Editing a minibinder against the ribonuclease P protein component

Target, the ribonuclease P protein component: MLKTFGLSKAERIKSKLEFELVYNKGNTLYSNSRKLKAIFYIYTSENSSSKVAFAVFKKAGNAVWRNRVKRLLREIYRTNKYLILDSLKNKSILLVFSLNSVSQKTHPQIYINDLRVDMLNLMTKIGNEF

Starting binder: MNKEEKRIEKIVKKVLKKNKVEVDDEILKELIEQSIDDERSGYYEGPEIDVSDVALITISYIKEYLKENGLDKKYKLVKVESLVKKYVNE

The predicted pose of the binder on its target:
């Protein structure tokens, strides 16, 4: 089966309350190149957890292209989430990763290395917010 | 499967039949479910699902499935975008 699915349902933002918290009360950070952005909300909790979503606006590209971006970002997150999770202690985080200046027009063919440096930069910045 | 999933399945199966591609029903069901989950990520209830978009995503997953299982020389998926557009409008 496809490895692109690599995150459990427990790691995904699904509830209305959680989306409202991150979008309405979260902080925004950009990668240094501003290709990527993240909105995140940190709160204190007895059981540390992280939940993530990947939002790619429909204007950015067609359905297959947008799906590929989500899959690439998810893979980078999955394999590097220690950059954020090692800092949690008694805190939890809600994360939404998305594009800022990248689109199908700028990257008709998009590969993991088009996103990796900016994603790692962004995840490192988020890890420093604890 | 709910109404949206059944409609996506019907469209995808028509594309597969036209291209003479065989995929197990349980694999197809899993790929449809994953495609919907992927399209809905990033939103609290998700946007309304565009059936043609999800069908295209599902077929993209089928192409990867065929490649991973060494079936991509036996099975070819062509004219996917035009076929999906045709079958969505039927």
């Amino acid at each position: 089966m496809l490895k692109t699915f690599g995150l459990s349902k427990a790691e995904r933002i699904k509830s209305k309350l959680e989306f409202e918290l991150v979008y309405n009360k979260g902080n925004t950070l950009y990668s240094n190149s501003r290709k990527l952005k993240a909105i995140f909300y940190i709160y204190t909790s007895e059981n540390s957890s992280s939940k993530v979503a990947f939002a790619v606006f429909k204007k950015a590209g067609n359905a297959v292209w947008r799906n590929r971006v989500k899959r690439l970002l998810r893979e980078i997150y999955r394999t590097n989430k220690y950059l954020i999770l090692d800092s949690l202690k008694n805190k939890s985080i809600l994360l939404v990763f998305s594009l800022n200046s990248v689109s199908q027009k700028t990257h008709p063919q998009i590969y993991i290395n088009d996103l990796r440096v900016d994603m790692l930069n962004l995840m490192t910045k988020i890890g420093n917010e604890f | 499967m709910n109404k949206e999933e059944k409609r996506i399945e019907k469209i995808v199966k028509k594309v597969l039949k036209k291209n003479k591609v065989e995929v197990d029903d349980e694999i197809l069901k899993e790929l449809i479910e994953q495609s919907i989950d992927d399209e809905r990520s990033g939103y609290y209830e998700g946007p309304e699902i565009d059936v043609s978009d999800v069908a295209l995503i599902t077929i993209s997953y089928i192409k990867e499935y065929l490649k991973e299982n060494g079936l991509d020389k036996k099975y070819k998926l062509v004219k996917v975008e035009s076929l999906v557009k045709k079958y969505v409008n039927e």

Nothing was measured at the bench; all structures and effects on binding are computed predictions.

The binder edit L56E was predicted to be neutral. Leucine, in helix 3, only grazed target V64, and glutamate did the same. A side chain so lightly engaged probably had little hydrophobic contact to lose. The starting design remained the running best.

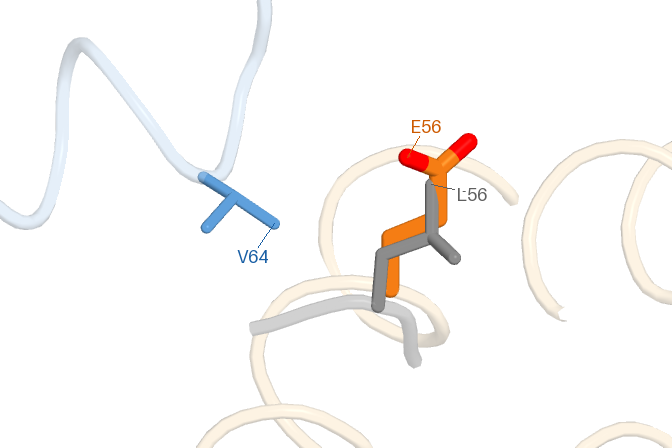
L56E beside target V64, with the old side chain in gray, the new one in orange and the target residue in blue. In every panel, a dashed line is a polar contact in that particular model; some don't hold up in repeat predictions, and the text doesn't count them.

D38E, in helix 2, left predicted binding about the same. The longer acid kept the salt bridge to target R74 and the backbone hydrogen bond to target K70. It lost a hydrogen bond to target N67, but binder Y61 formed one there, perhaps compensating. The edit was not kept.

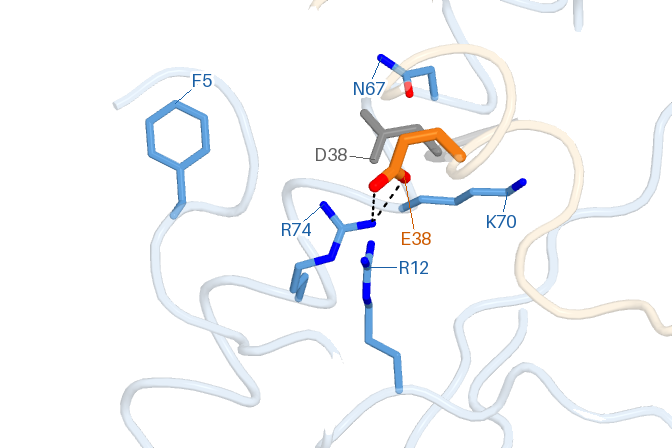
D38E among target F5, R12, N67, K70 and R74.

With Y43L, predicted binding was stronger. This position, in the loop after helix 2, went from brushing target F19, V56 and F57 to brushing target I13 and F19. Nearby, binder S41 gained a backbone-to-backbone hydrogen bond with target F54, and binder E39 switched its salt bridge from target R66 to K70. Leucine may have let this segment settle more easily than an aromatic ring did. The variant became the running best.

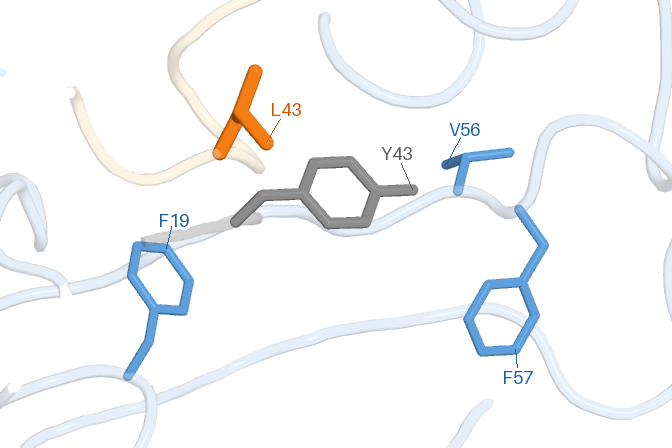
Y43L with target F19, V56 and F57.

I57T+E64N was predicted to destabilize the complex greatly. In helix 3, I57 had rested against target A63 and N67, and E64 had formed a salt bridge with target R71. The variant could not be placed reliably on the target, so its contacts were unknown. Losing nonpolar surface, losing charge or both could have been responsible.

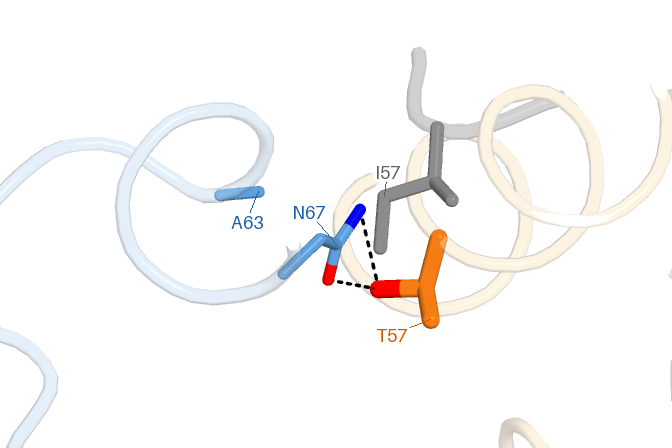
I57T with target A63 and N67.

L56F+E64W underperformed badly in silico, again without a trustworthy binding arrangement. Large aromatics replaced a leucine near target V64 and the glutamate paired with target R71. Both this variant and the previous one removed that acid, which suggested that it mattered, though neither isolated it.

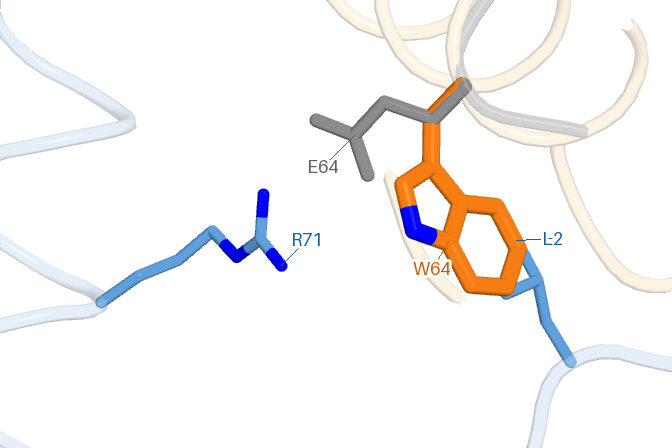
E64W near target L2 and R71, with the variant laid onto the earlier design's pose.

D50I+E64K was predicted to bind worse. In the binder's loop, isoleucine left only a glancing contact where D50 had formed a salt bridge with target K58, and binder D53 lost its bridge to that lysine too. The new K64 lay against target L2 instead of pairing with target R71. Each edit removed an acid facing a basic residue, so either could have contributed.

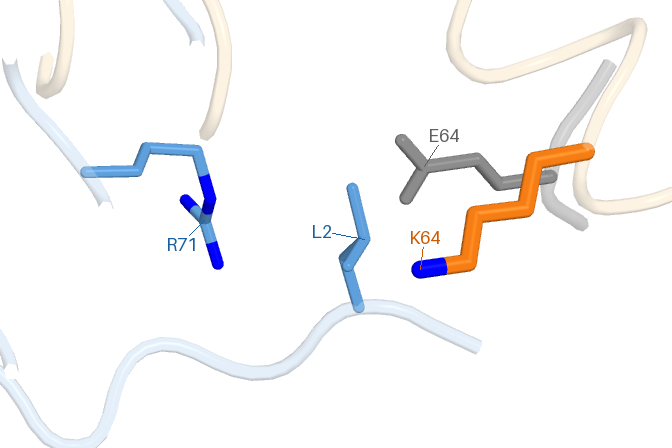
E64K with target L2 and R71.

For E30M+S41V, both in helix 2, predicted binding was far weaker. Position 30 went from skimming target M1 to leaning on target F5. Valine sat against target A53, F54 and A55, where serine had made a backbone-to-backbone hydrogen bond with F54. The binder shifted, losing backbone hydrogen bonds to target R12 and K70. The new nonpolar contacts apparently could not make up for the disturbed polar ones.

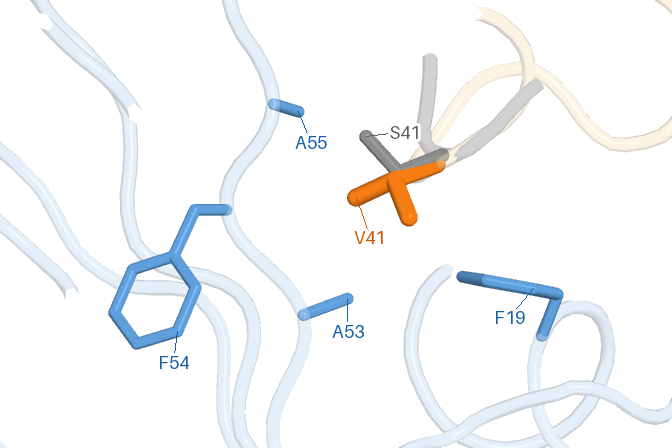
S41V with target F19, A53, F54 and A55, the old binder laid onto the new pose.

G42D+L56E outperformed the running best in silico and replaced it, with Y43L retained. At the end of helix 2, glycine had made only faint contact with the target. Aspartate nestled against target A53 and F54, hydrogen-bonded to the F54 backbone and formed salt bridges with target K70 and R74. A short acid plausibly suited this spot, where a strand's backbone lay beside positive charges. Binder R40 and L43 also gained backbone hydrogen bonds to target K14, while those from binder D37, E39 and S41 were lost. E56 remained marginal, near target A63 and V64. Since L56E had been neutral earlier, G42D was the likelier cause, although it was never tried alone.

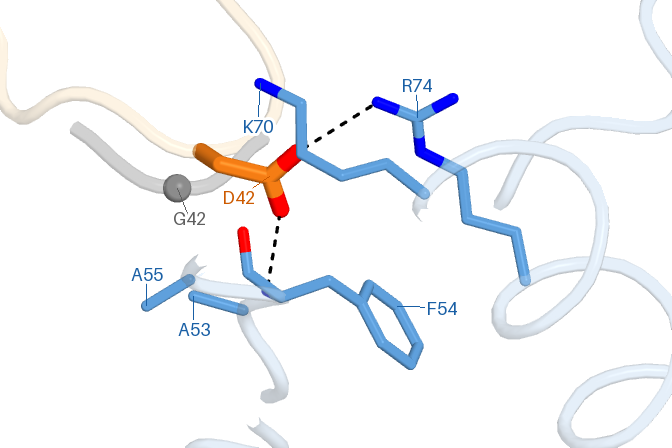
G42D with target A53, F54, A55, K70 and R74.

R40Q+L43Y was predicted to be deleterious relative to this new running best. Both positions lost their backbone hydrogen bonds to target K14, as did binder E45. Glutamine found no lasting partner, and tyrosine only brushed target F19 and K58. Side chains can influence where the backbone lies, so either edit might have loosened this stretch.

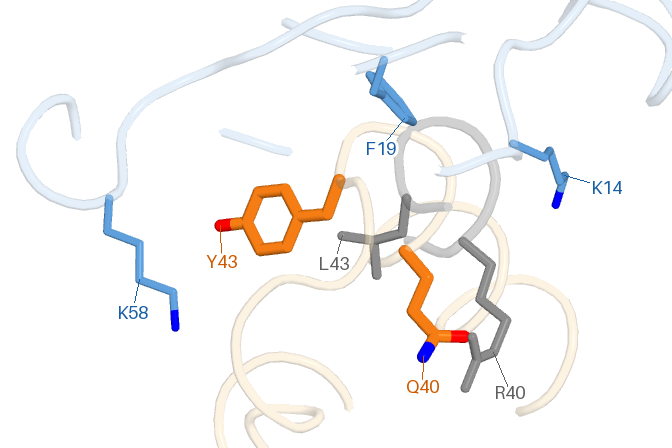
L43Y and R40Q with target K14, F19 and K58.

Y44D+E56L was predicted to bind much worse. The loop residue Y44 had lain against target K16 and F19, whereas aspartate contacted target K14. Binder D37 also lost its salt bridge to target R12, and binder D42 its hydrogen bond to target F54. The restored leucine hardly reached target V64. Loss of the broad aromatic surface seemed the likelier cause, given the earlier neutral exchange at position 56.

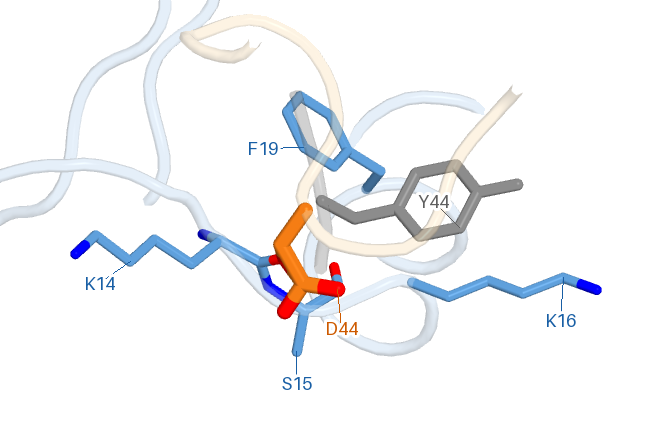
Y44D with target K14, S15, K16 and F19.

D25E+L43Y underperformed in silico. Position 25, in helix 2, had no persistent contact with the target as either acid. Tyrosine at 43 just reached target F19, and the backbone hydrogen bonds from binder positions 40, 43 and 45 to target K14 disappeared again, casting suspicion on the loop edit.

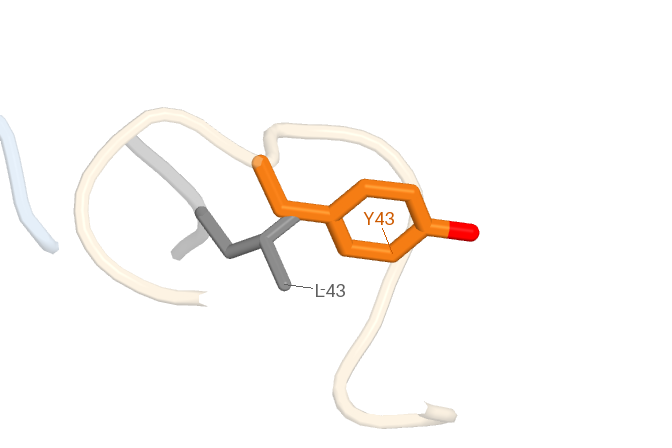
L43Y, with no target residue close enough to be drawn.

R40Q alone weakened predicted binding. Glutamine did not maintain arginine's backbone hydrogen bond to target K14, and binder L43 and E45 lost theirs as well. Binder Y44 traded contact with target K16 for target Y23. Arginine thus appeared to support the neighboring loop, although the contacts did not show how its side chain did so.

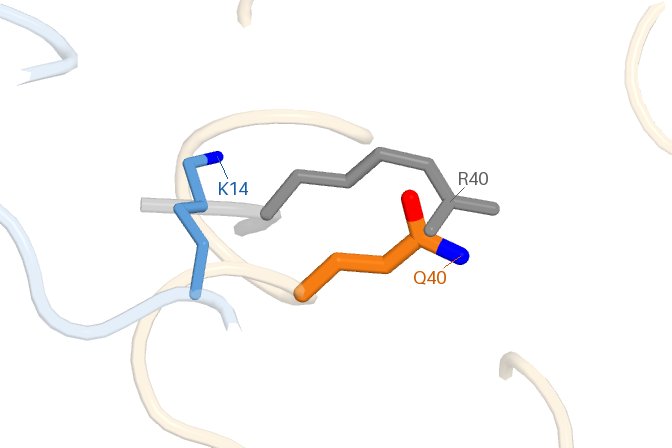
R40Q with target K14.

On its own, L43Y was predicted to destabilize the complex. Light contact with target F19 and R66 replaced the backbone hydrogen bond to target K14. Binder R40 also let go of that lysine, and binder D42 drew away from target A53. Leucine was therefore favored over tyrosine both before and after G42D+L56E, perhaps because the ring interfered with the seating of its neighbors.

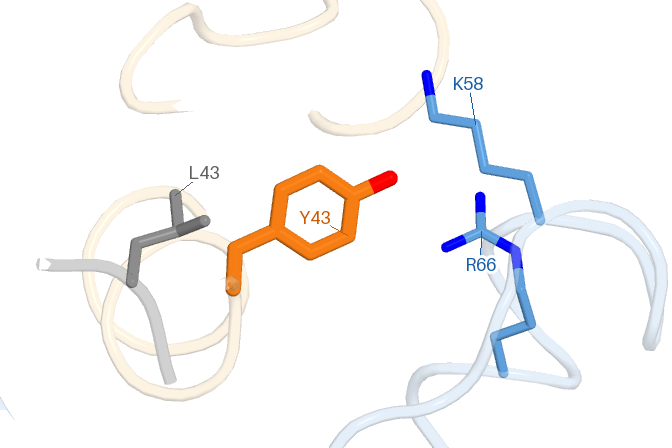
L43Y with target K58 and R66.

R7K+L43Y was predicted to bind worse. Position 7, in helix 1, stayed out of the interface. Tyrosine skimmed target F19, R66 and K70, and the backbone hydrogen bonds to target K14 were lost once more. L43Y was probably sufficient to explain the decline, given its effect alone.

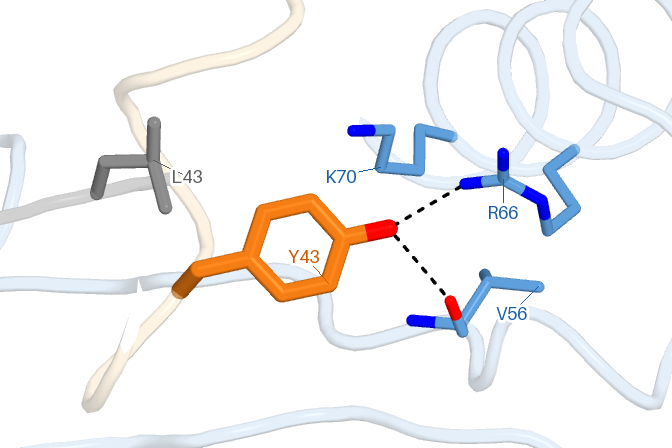
L43Y with target V56, R66 and K70.

With R7K+R40Q, predicted binding was weaker. Neither new side chain held a contact with the target. Binder positions 40 and 43 lost their bonds to target K14, and binder Y44 again exchanged target K16 for Y23, closely echoing R40Q alone.

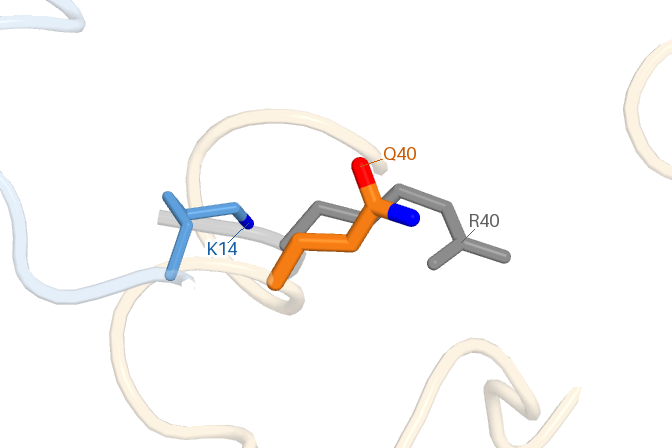
R40Q beside target K14.

R7K by itself was predicted to be neutral and was not kept. Neither arginine nor lysine engaged the target, and the positive charge was conserved. This supported attributing the two preceding declines to L43Y and R40Q.

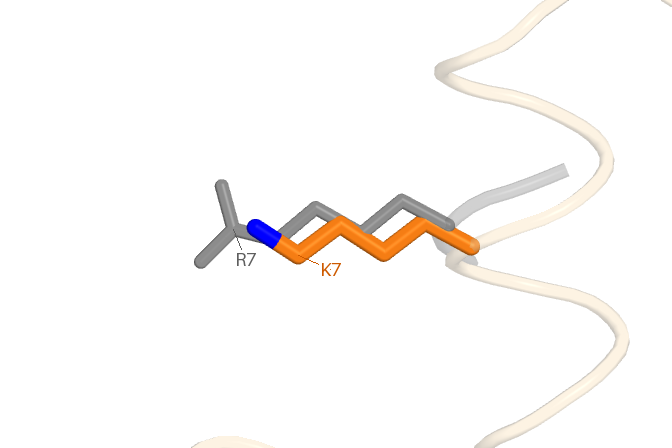
R7K, with no target residue near enough to be drawn.

L43W+E56V was predicted to be strongly deleterious. Tryptophan pressed against target F19 but lacked the backbone hydrogen bond to target K14, while valine only grazed target V64. The binder moved, and its R40, S41 and D42 lost contacts with target K14, R12 and A53, respectively. This fitted the idea that position 43 tolerated large rings poorly, though valine, a poor helix former, may have added to the cost.

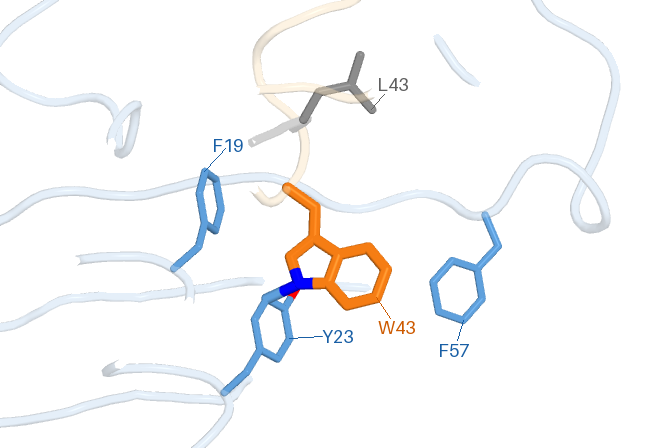
L43W with target F19, Y23 and F57, the old binder laid onto the new pose.

D42E+Y65F underperformed by a wide margin in silico. Glutamate kept the salt bridge to target K70 but lost the one to target R74, along with the packing on target A53 and F54 and the hydrogen bond to the F54 backbone. Position 65, in helix 3, went from no regular contact to a faint one with target M1. The edits were not separated, but the contacts suggested that an extra methylene made the acid too long for its site.

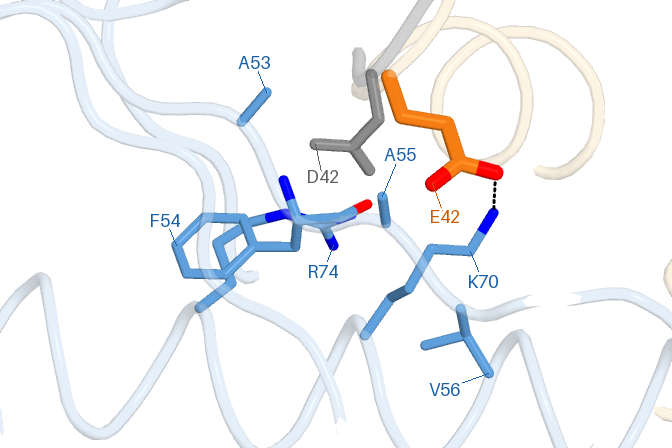
D42E with target A53, F54, A55, V56, K70 and R74.

Y44W+D50W was predicted to bind far worse. Y44 had packed against target K16 and F19, and D50 had paired with target K58, yet neither tryptophan settled on the target, and the binder changed position. Excess bulk in the loop, the missing charge or both may have been responsible.

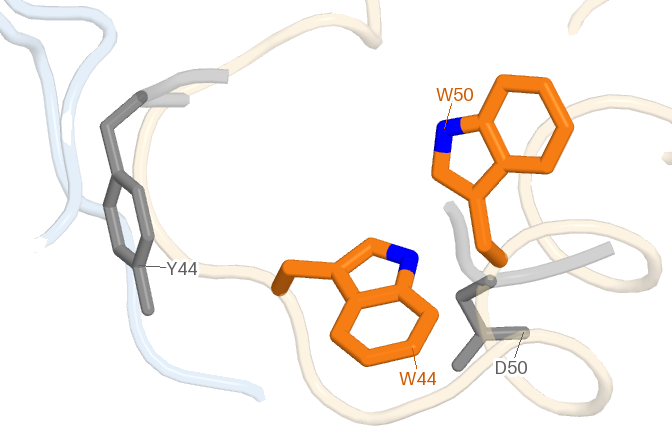
Y44W and D50W, with the old binder laid onto the new pose and no target residue close enough to be drawn.

The best design overall carried G42D+Y43L+L56E and was predicted to bind far better than the starting binder, with a confidently modelled interface.

Its sequence: MNKEEKRIEKIVKKVLKKNKVEVDDEILKELIEQSIDDERSDLYEGPEIDVSDVAEITISYIKEYLKENGLDKKYKLVKVESLVKKYVNE

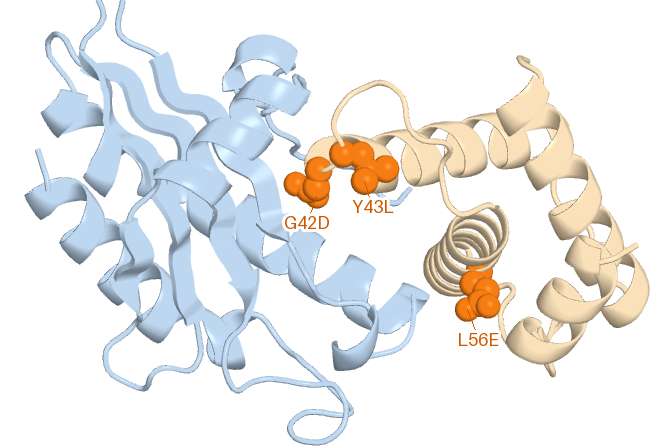
The whole final complex, with the target in pale blue, the binder in pale orange and the side chains changed by G42D+Y43L+L56E as orange spheres.

The predictions favored a binder that met this target's basic surface with well-placed acids. In helix 2, binder D37, D38 and E39 paired with target R12, R74 and K70, respectively, and position 38 accepted either acid. Position 42 appeared to need the shorter aspartate, which reached target K70, R74 and the F54 backbone together. Farther along, binder D50 paired with target K58, binder D53 with target K58 and R66, and binder E64 with target R71. Every variant that replaced D50 or E64 underperformed in silico, though always with another edit present.

Around these charges, the favored design kept nonpolar packing: binder Y44 on target K16 and F19, binder I57 on target A63 and N67, and binder Y61 on target L2 and R71. Arginine at binder position 40 and leucine at 43 went with backbone hydrogen bonding to target K14, while the binder edits R7K and L56E made little predicted difference alone. The clearest things to avoid were glutamine at 40 and tyrosine at 43. Paired edits also argued, less directly, against valine at 41, glutamate at 42, tryptophan at 43, threonine at 57, and aspartate or tryptophan at 44.